Mutating a minibinder against a Deinococcus DUF6194 domain-containing protein

Target sequence: MPRPFLTVLRNSGGMDEQEMLTALRELFPRAEVTEAMNAFFWFAEGDERKLMPFLTLVTTDEHDRASRLSREGAYRLNFSLTPAEYASRFGPLPKARADWGVVDTGFDYAAPDRLMPHPIYAPLGWACIVRPGRESFEALVPLLRAAYERALT

Starting binder sequence: MKKEEYVKEIKKFLKENLGVDVDNVSVEEIEEALKNEEGLEKLKKRGVPLYFRPAYRKIYEEL

Predicted structure:
């Protein structure tokens, strides 16, 4: 059933989910992708244990409700940074909450096309972006490649 | 890799790499959290996160 159009995340330049998935497959043709519960998890090839993906794409609020992904067309791309990469953009890693819930980093986690700390995994150095535009995605490619290269080692 | 070995690796990873306090969480409790929602809710109520669970569950089921 279509959602009411007042709750649709409109895109005036953002990549839709299929464009993003296609771009990521082209960028990481050897990575192994696990699809589960309306989310995609990228693991580097040769990762025998698959304990930590380097990149994920989530399309629903099943996992957390921080980004209001139930809006039609919404998804969130999430990926790891080093502490230095994180700090240069956002300051030091925040501490995890005792309840392991959403960390208050001062960002509106529902805002599209803005690189920001991951609402839950920021203490692990993760960042995210909701439905990026093509230009924002292209600017992120070096960070995505760096995360992939770290997972290979 | 056997299912039990994978669950043990998840526990070790949670503690050593993610800093999750799992000292009072058994391998069996983590396995139950992968297998069913009741087990997952028990860990959630104890404040024990199971990061990346959807992927872990799918991999576990395929072993």
């Amino acid at each position: 059933m279509p959602r009411p159009f007042l709750t649709v995340l409109r895109n005036s330049g953002g990549m839709d989910e299929q464009e993003m998935l296609t771009a990521l497959r082209e960028l990481f043709p050897r990575a192994e992708v696990t699809e589960a519960m309306n989310a995609f998890f990228w693991f580097a090839e040769g990762d025998e244990r698959k304990l930590m993906p380097f990149l994920t794409l989530v399309t629903t609020d099943e996992h957390d409700r921080a980004s209001r992904l139930s809006r039609e067309g919404a998804y969130r791309l999430n990926f790891s940074l080093t502490p230095a990469e994180y700090a240069s953009r956002f300051g030091p890693l925040p501490k995890a909450r005792a309840d392991w819930g959403v960390v208050d980093t001062g960002f509106d986690y529902a805002a599209p096309d803005r690189l920001m700390p991951h609402p839950i995994y920021a203490p692990l150095g993760w960042a995210c972006i909701v439905r990026p535009g093509r230009e924002s995605f292209e600017a992120l490619v070096p960070l995505l490649r760096a995360a992939y290269e770290r997972a290979l080692t | 890799m056997k299912k039990e070995e994978y669950v043990k690796e998840i526990k070790k990873f949670l503690k050593e790499n993610l800093g999750v306090d799992v000292d009072n969480v058994s391998v069996e409790e983590i396995e139950e959290a992968l297998k069913n929602e009741e087990g997952l809710e028990k860990l959630k109520k104890r404040g024990v996160p199971l990061y990346f669970r959807p992927a872990y569950r799918k991999i576990y089921e395929e072993l």

The site on this DUF6194 protein spans strands and loops. The 63-residue binder lays its fourth helix against target T34 to M37, F41, F43, K50, L51 and H63. The loop before that helix meets target M52, P53, W100, Y121, L124 and W126, while the first helix reaches target R49, L51, M52 and L124.

All structures here are modeled, and every effect on binding is a prediction drawn from them. Each design is compared with the parent sequence, meaning the best one so far, and mutations are always in the binder.

1. Binder Y51 sits in a loop, against target Y121 and L124. Does Y51->I hurt or help binding? Prediction: It helps. The isoleucine keeps target Y121 and lets go of L124, while binder F52 trades target Y121 for F41. A compact hydrophobic side chain may let the loop settle more comfortably than a tyrosine ring does. This design becomes the parent sequence.

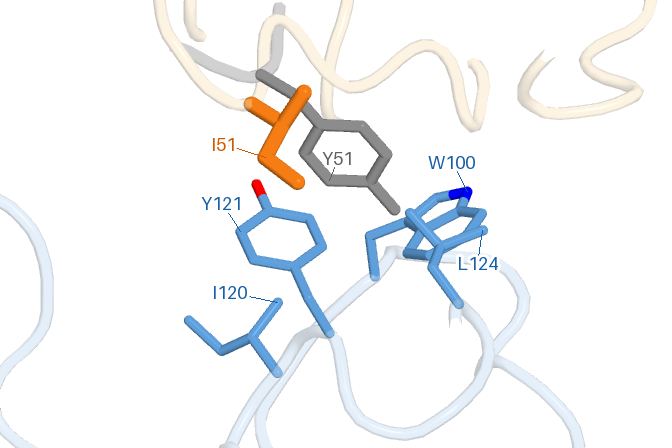
Y51->I beside target W100, I120, Y121 and L124, with the old side chain in gray, the new one in orange and target residues in blue. Each close-up shows one of several predicted models, with close polar atoms joined by dashes; the text goes by what most predictions agree on, which may be fewer bonds.

2. Binder Y56, in the fourth helix, rests on target L51 and hydrogen-bonds to its backbone. What happens to binding with Y56->W? Prediction: Binding increases. Tryptophan preserves both interactions. In addition, binder M1 meets target R49, and binder Y6 touches target L51 and hydrogen-bonds to the backbone of K50. The larger ring probably fills this space better while still offering a hydrogen-bond donor. The parent sequence now carries Y51->I/Y56->W.

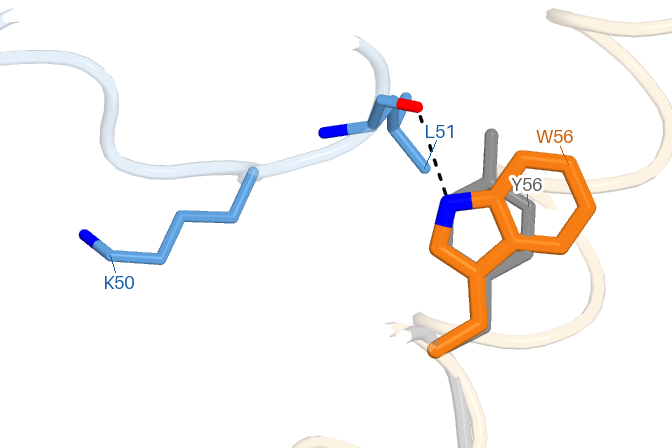
Y56->W beside target K50 and L51.

3. Binder L18, in the first helix, leans on target L124. Does L18->T reduce binding? Prediction: No, binding holds. Threonine still reaches target L124, and binder V20 comes into contact with target W100. The position seems not to need the full hydrophobic bulk of leucine. With no clear gain, the parent sequence keeps L18.

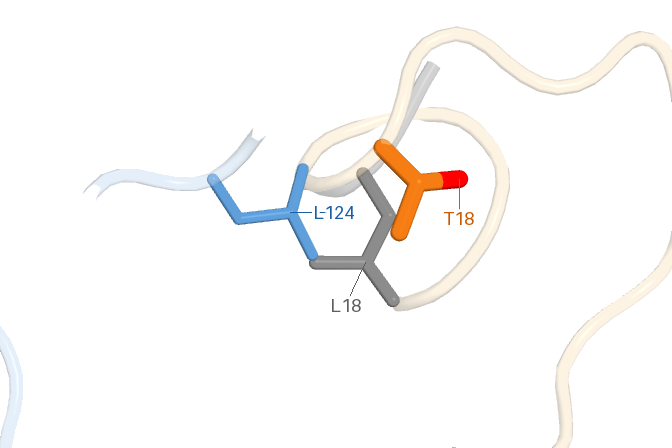
L18->T beside target L124.

4. The ring of binder F52, in the loop, lies among target F41, M52, P53 and W126. Would F52->A hurt or help? Prediction: Neither. Alanine retains only target F41 and P53, but binder I51 picks up target M52 and binder A55 picks up target T34. Binder Y6 moves its hydrogen bond to the backbone of target R49, while binder M1 loses target R49 and binder E9 loses target L51. The new contacts may offset the missing ring. The parent sequence is unchanged.

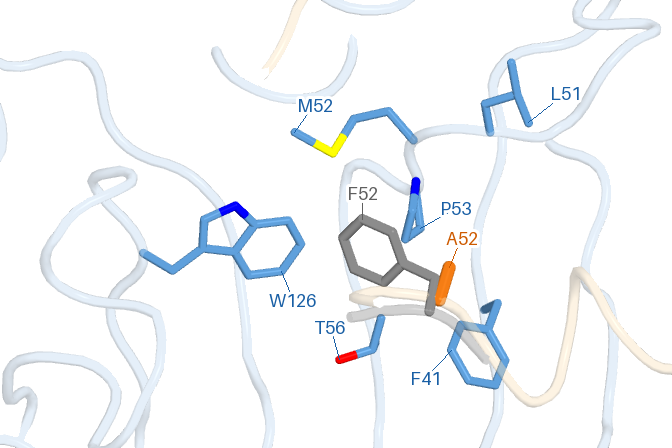
F52->A among target F41, L51, M52, P53, T56 and W126.

5. Binder R57, in the fourth helix, only grazes target M37. If R57->N is introduced, how does binding respond? Prediction: Binding stays put. The shorter asparagine settles against target M37, with no clear benefit. Neither the length nor the charge of arginine appears essential here, and the mutation is not carried forward.

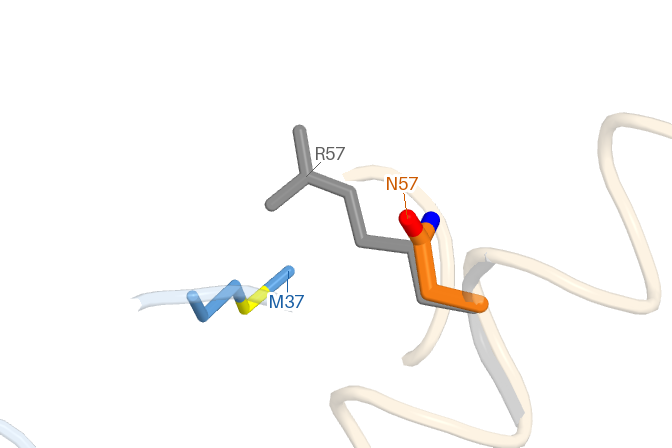
R57->N beside target M37.

6. Binder V20 lies in a loop, in faint contact with target W100. Does V20->W weaken binding? Prediction: No, it is about the same. The new ring rests on target W100, and binder Y6 hydrogen-bonds to the backbone of target R49. However, binder M1, E9 and L18 lose target R49, L51 and L124, respectively, so gains and losses may cancel. The parent sequence keeps valine.

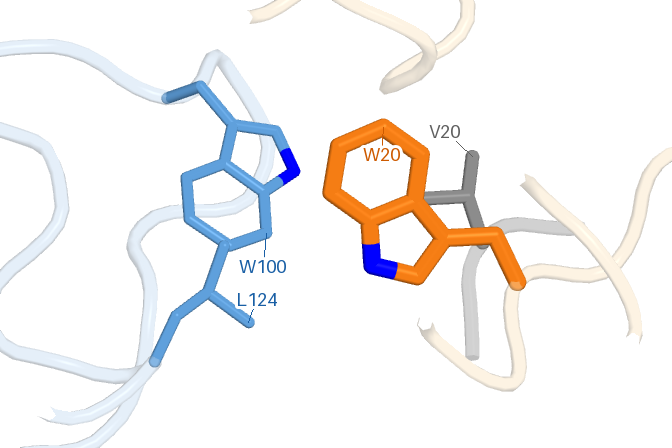
V20->W beside target W100 and L124.

7. Binder P54, early in the fourth helix, nestles among target A36, M37, F41 and H63. Is P54->W a help or a hindrance to binding? Prediction: It hurts. Tryptophan touches target M37, F41 and H63 but loses A36. The space probably suits a compact ring better than a bulky one, and proline's rigidity may also help shape the start of the helix. Proline stays.

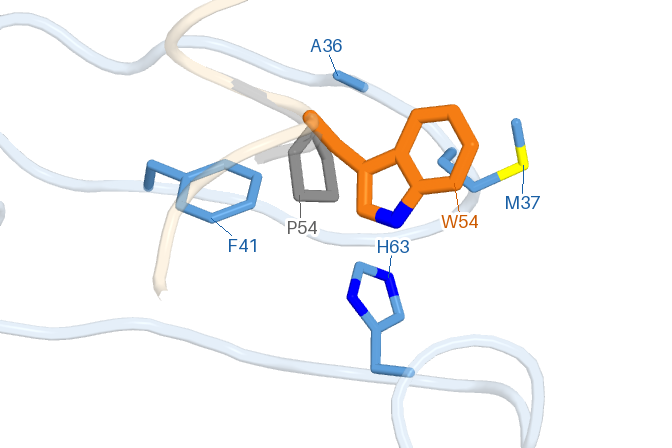
P54->W among target A36, M37, F41 and H63.

8. Binder L18 has target L124 as its partner in the parent sequence. What does L18->M do to binding? Prediction: Binding barely changes. The flexible methionine reaches target W100 and Y121 as well as L124, and binder V20 also meets target W100. Meanwhile, the backbone of binder G47 loses its hydrogen bond to target W100, which may cancel the extra packing. The mutation is set aside.

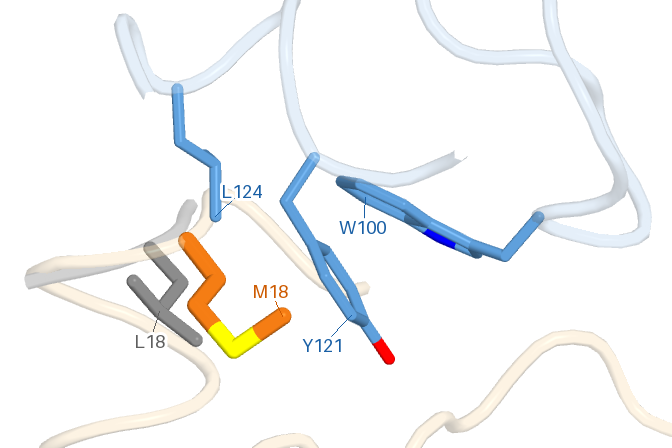
L18->M beside target W100, Y121 and L124.

9. Binder I10, in the first helix, just brushes target L51. Does I10->K reduce binding? Prediction: Yes, by a large margin. Lysine lies against target L51 and hydrogen-bonds to the backbone of K50, while binder Y6 loses its contact with target L51. A likely cost is placing a positive charge in a hydrophobic spot near target R49 and K50. Isoleucine may also support the binder's own fold, and the parent sequence retains it.

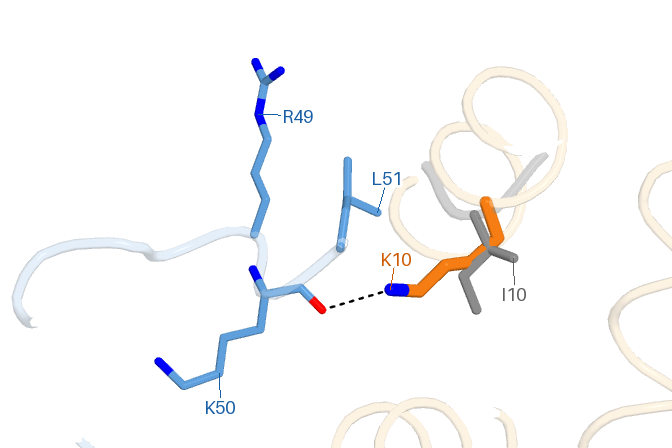
I10->K beside target R49, K50 and L51.

10. Binder E9, in the first helix, touches target R49 and L51 and forms a salt bridge with R49. Does E9->D hurt or help? Prediction: Neither. Aspartate is one carbon shorter but maintains both contacts and the salt bridge. The long, flexible target arginine can presumably meet either acid. The parent sequence keeps glutamate.

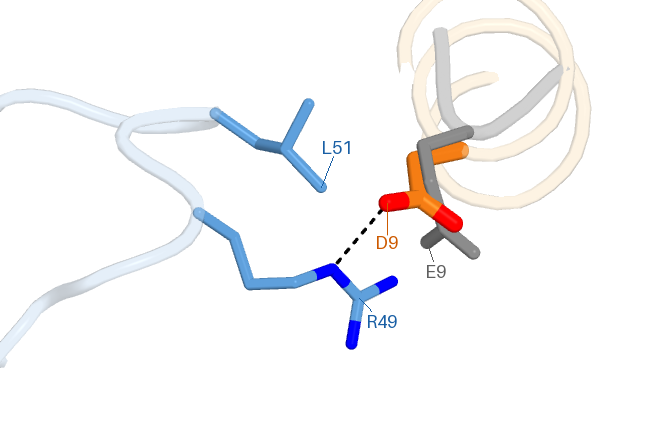
E9->D beside target R49 and L51.

11. Binder R53, in the fourth helix, makes only glancing contact with target M37. Suppose R53->E is introduced: what happens to binding? Prediction: Binding decreases. Glutamate touches target M37 just as lightly, so the contacts do not explain the drop. Arginine may contribute through longer-range electrostatics or by stabilizing the binder itself. R53 remains in place.

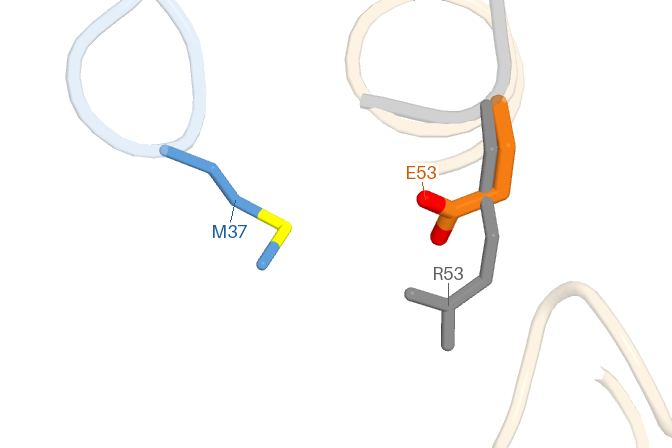
R53->E near target M37.

12. Binder L18 still rests on target L124. Does L18->Y lower binding? Prediction: No, binding holds. Tyrosine keeps target L124 and adds a hydrogen bond to target W126, while binder Y6 gains one to the backbone of target R49. Such bonds may do little more than replace bonds to water. Like threonine and methionine, tyrosine is tolerated but not adopted.

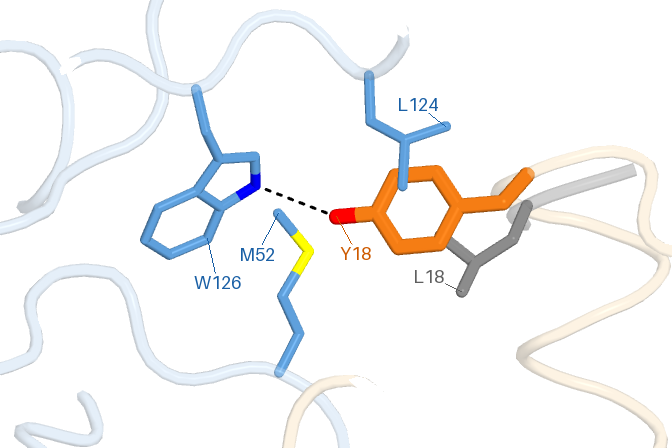
L18->Y beside target M52, L124 and W126.

13. Binder R53 scarcely reaches target M37. Would R53->F hurt or help binding? Prediction: It hurts. Phenylalanine finds no lasting target contact. The backbone of binder I51 gains a hydrogen bond to target Y121 and binder I59 meets target F43, but binder K58 loses target A36. Since both an acidic and an aromatic replacement fare worse, arginine itself seems useful, though the contacts do not show why. It stays in the parent sequence.

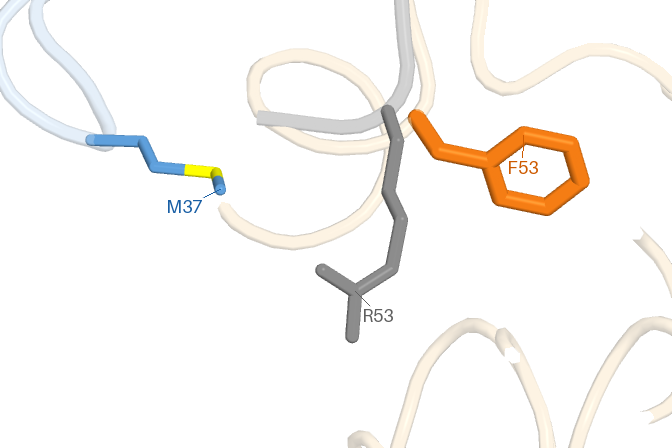
R53->F near target M37.

14. Binder F13, in the first helix, covers target L51 and M52. How does binding change with F13->T? Prediction: Binding stays about level. Threonine keeps both partners. Binder N17 and L18 now touch target M52, with L18 leaving target L124, and binder I51 meets target W126. Neighboring side chains appear to make up for the lost ring. The mutation is not kept.

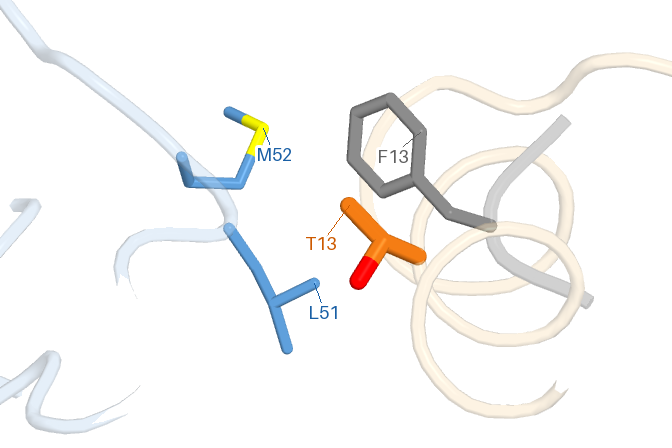
F13->T beside target L51 and M52.

15. Binder A55, in the fourth helix, points its methyl group at target F41 and F43. Does A55->G reduce binding? Prediction: Yes, it does. Glycine only skims target A36 and F41. Binder K58 loses its hydrogen bond to the backbone of target E35, and binder Y6 switches its bond from the backbone of target K50 to that of R49. Removing the methyl probably leaves a gap against the aromatic rings, and glycine tends to loosen helices. Alanine is retained.

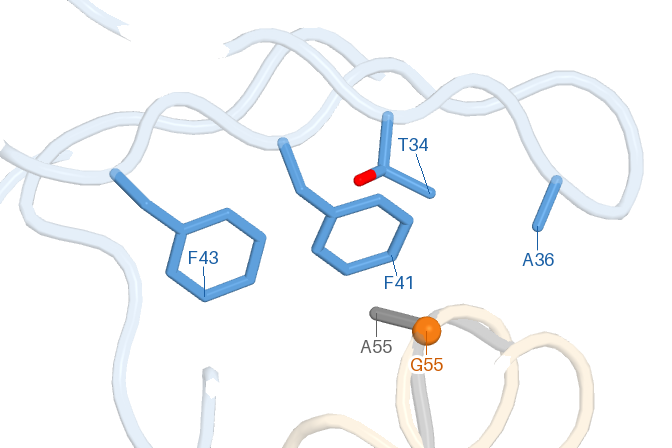
A55->G beside target T34, A36, F41 and F43.

16. Binder I59, in the fourth helix, lies along target K50. Does I59->Q hurt or help? Prediction: Neither. Glutamine stays against target K50 and hydrogen-bonds to the backbone of target E48. Binder Y6 gains a bond to the backbone of target R49, while binder E9 loses target L51. This spot seems to accept polar as well as hydrophobic side chains. The parent sequence stands.

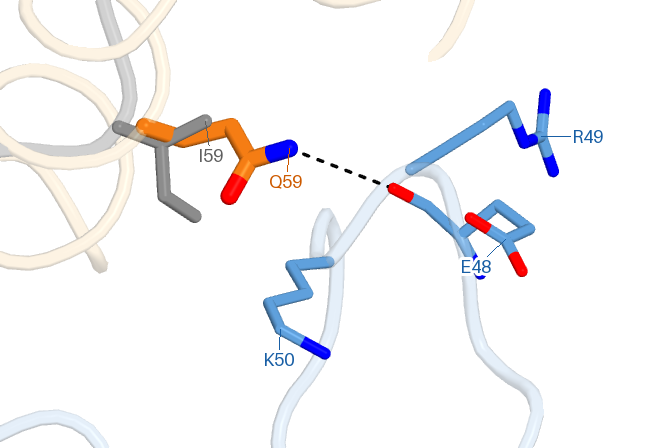
I59->Q beside target E48, R49 and K50.

The best design overall is Y51->I/Y56->W. It is predicted to bind far better than the starting binder, and its interface is modeled with confidence.

Final binder sequence: MKKEEYVKEIKKFLKENLGVDVDNVSVEEIEEALKNEEGLEKLKKRGVPLIFRPAWRKIYEEL

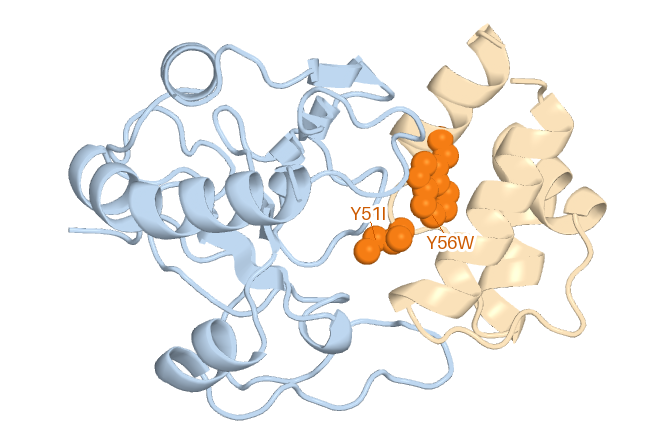
The whole final complex, with the target in pale blue, the binder in pale orange and the side chains that differ from the start as orange spheres.

What does this target want from a binder? The predictions favor a close fit along the fourth helix and the loop before it. At binder position 51, isoleucine is preferred to tyrosine against target Y121. At 56, they favor tryptophan, which covers target L51 and hydrogen-bonds to its backbone. Binder P54 and A55 supply small nonpolar side chains against target F41 and its neighbors. Binder I10 and R53 are worth keeping even though they hardly touch the target.

Either acid at binder position 9 can pair with target R49. Binder positions 13, 18, 20, 52, 57 and 59 accept the single mutations tried with no clear predicted gain or loss. Binder M1, Y6, G47, P49 and K58 also contact the target, but their importance is untested.

The predictions argue most strongly against lysine at binder position 10, and also against tryptophan at 54, glycine at 55, and glutamate or phenylalanine at 53. They favor a good fit over simply adding contacts, since an extra hydrogen bond or packing partner often leaves predicted binding no better.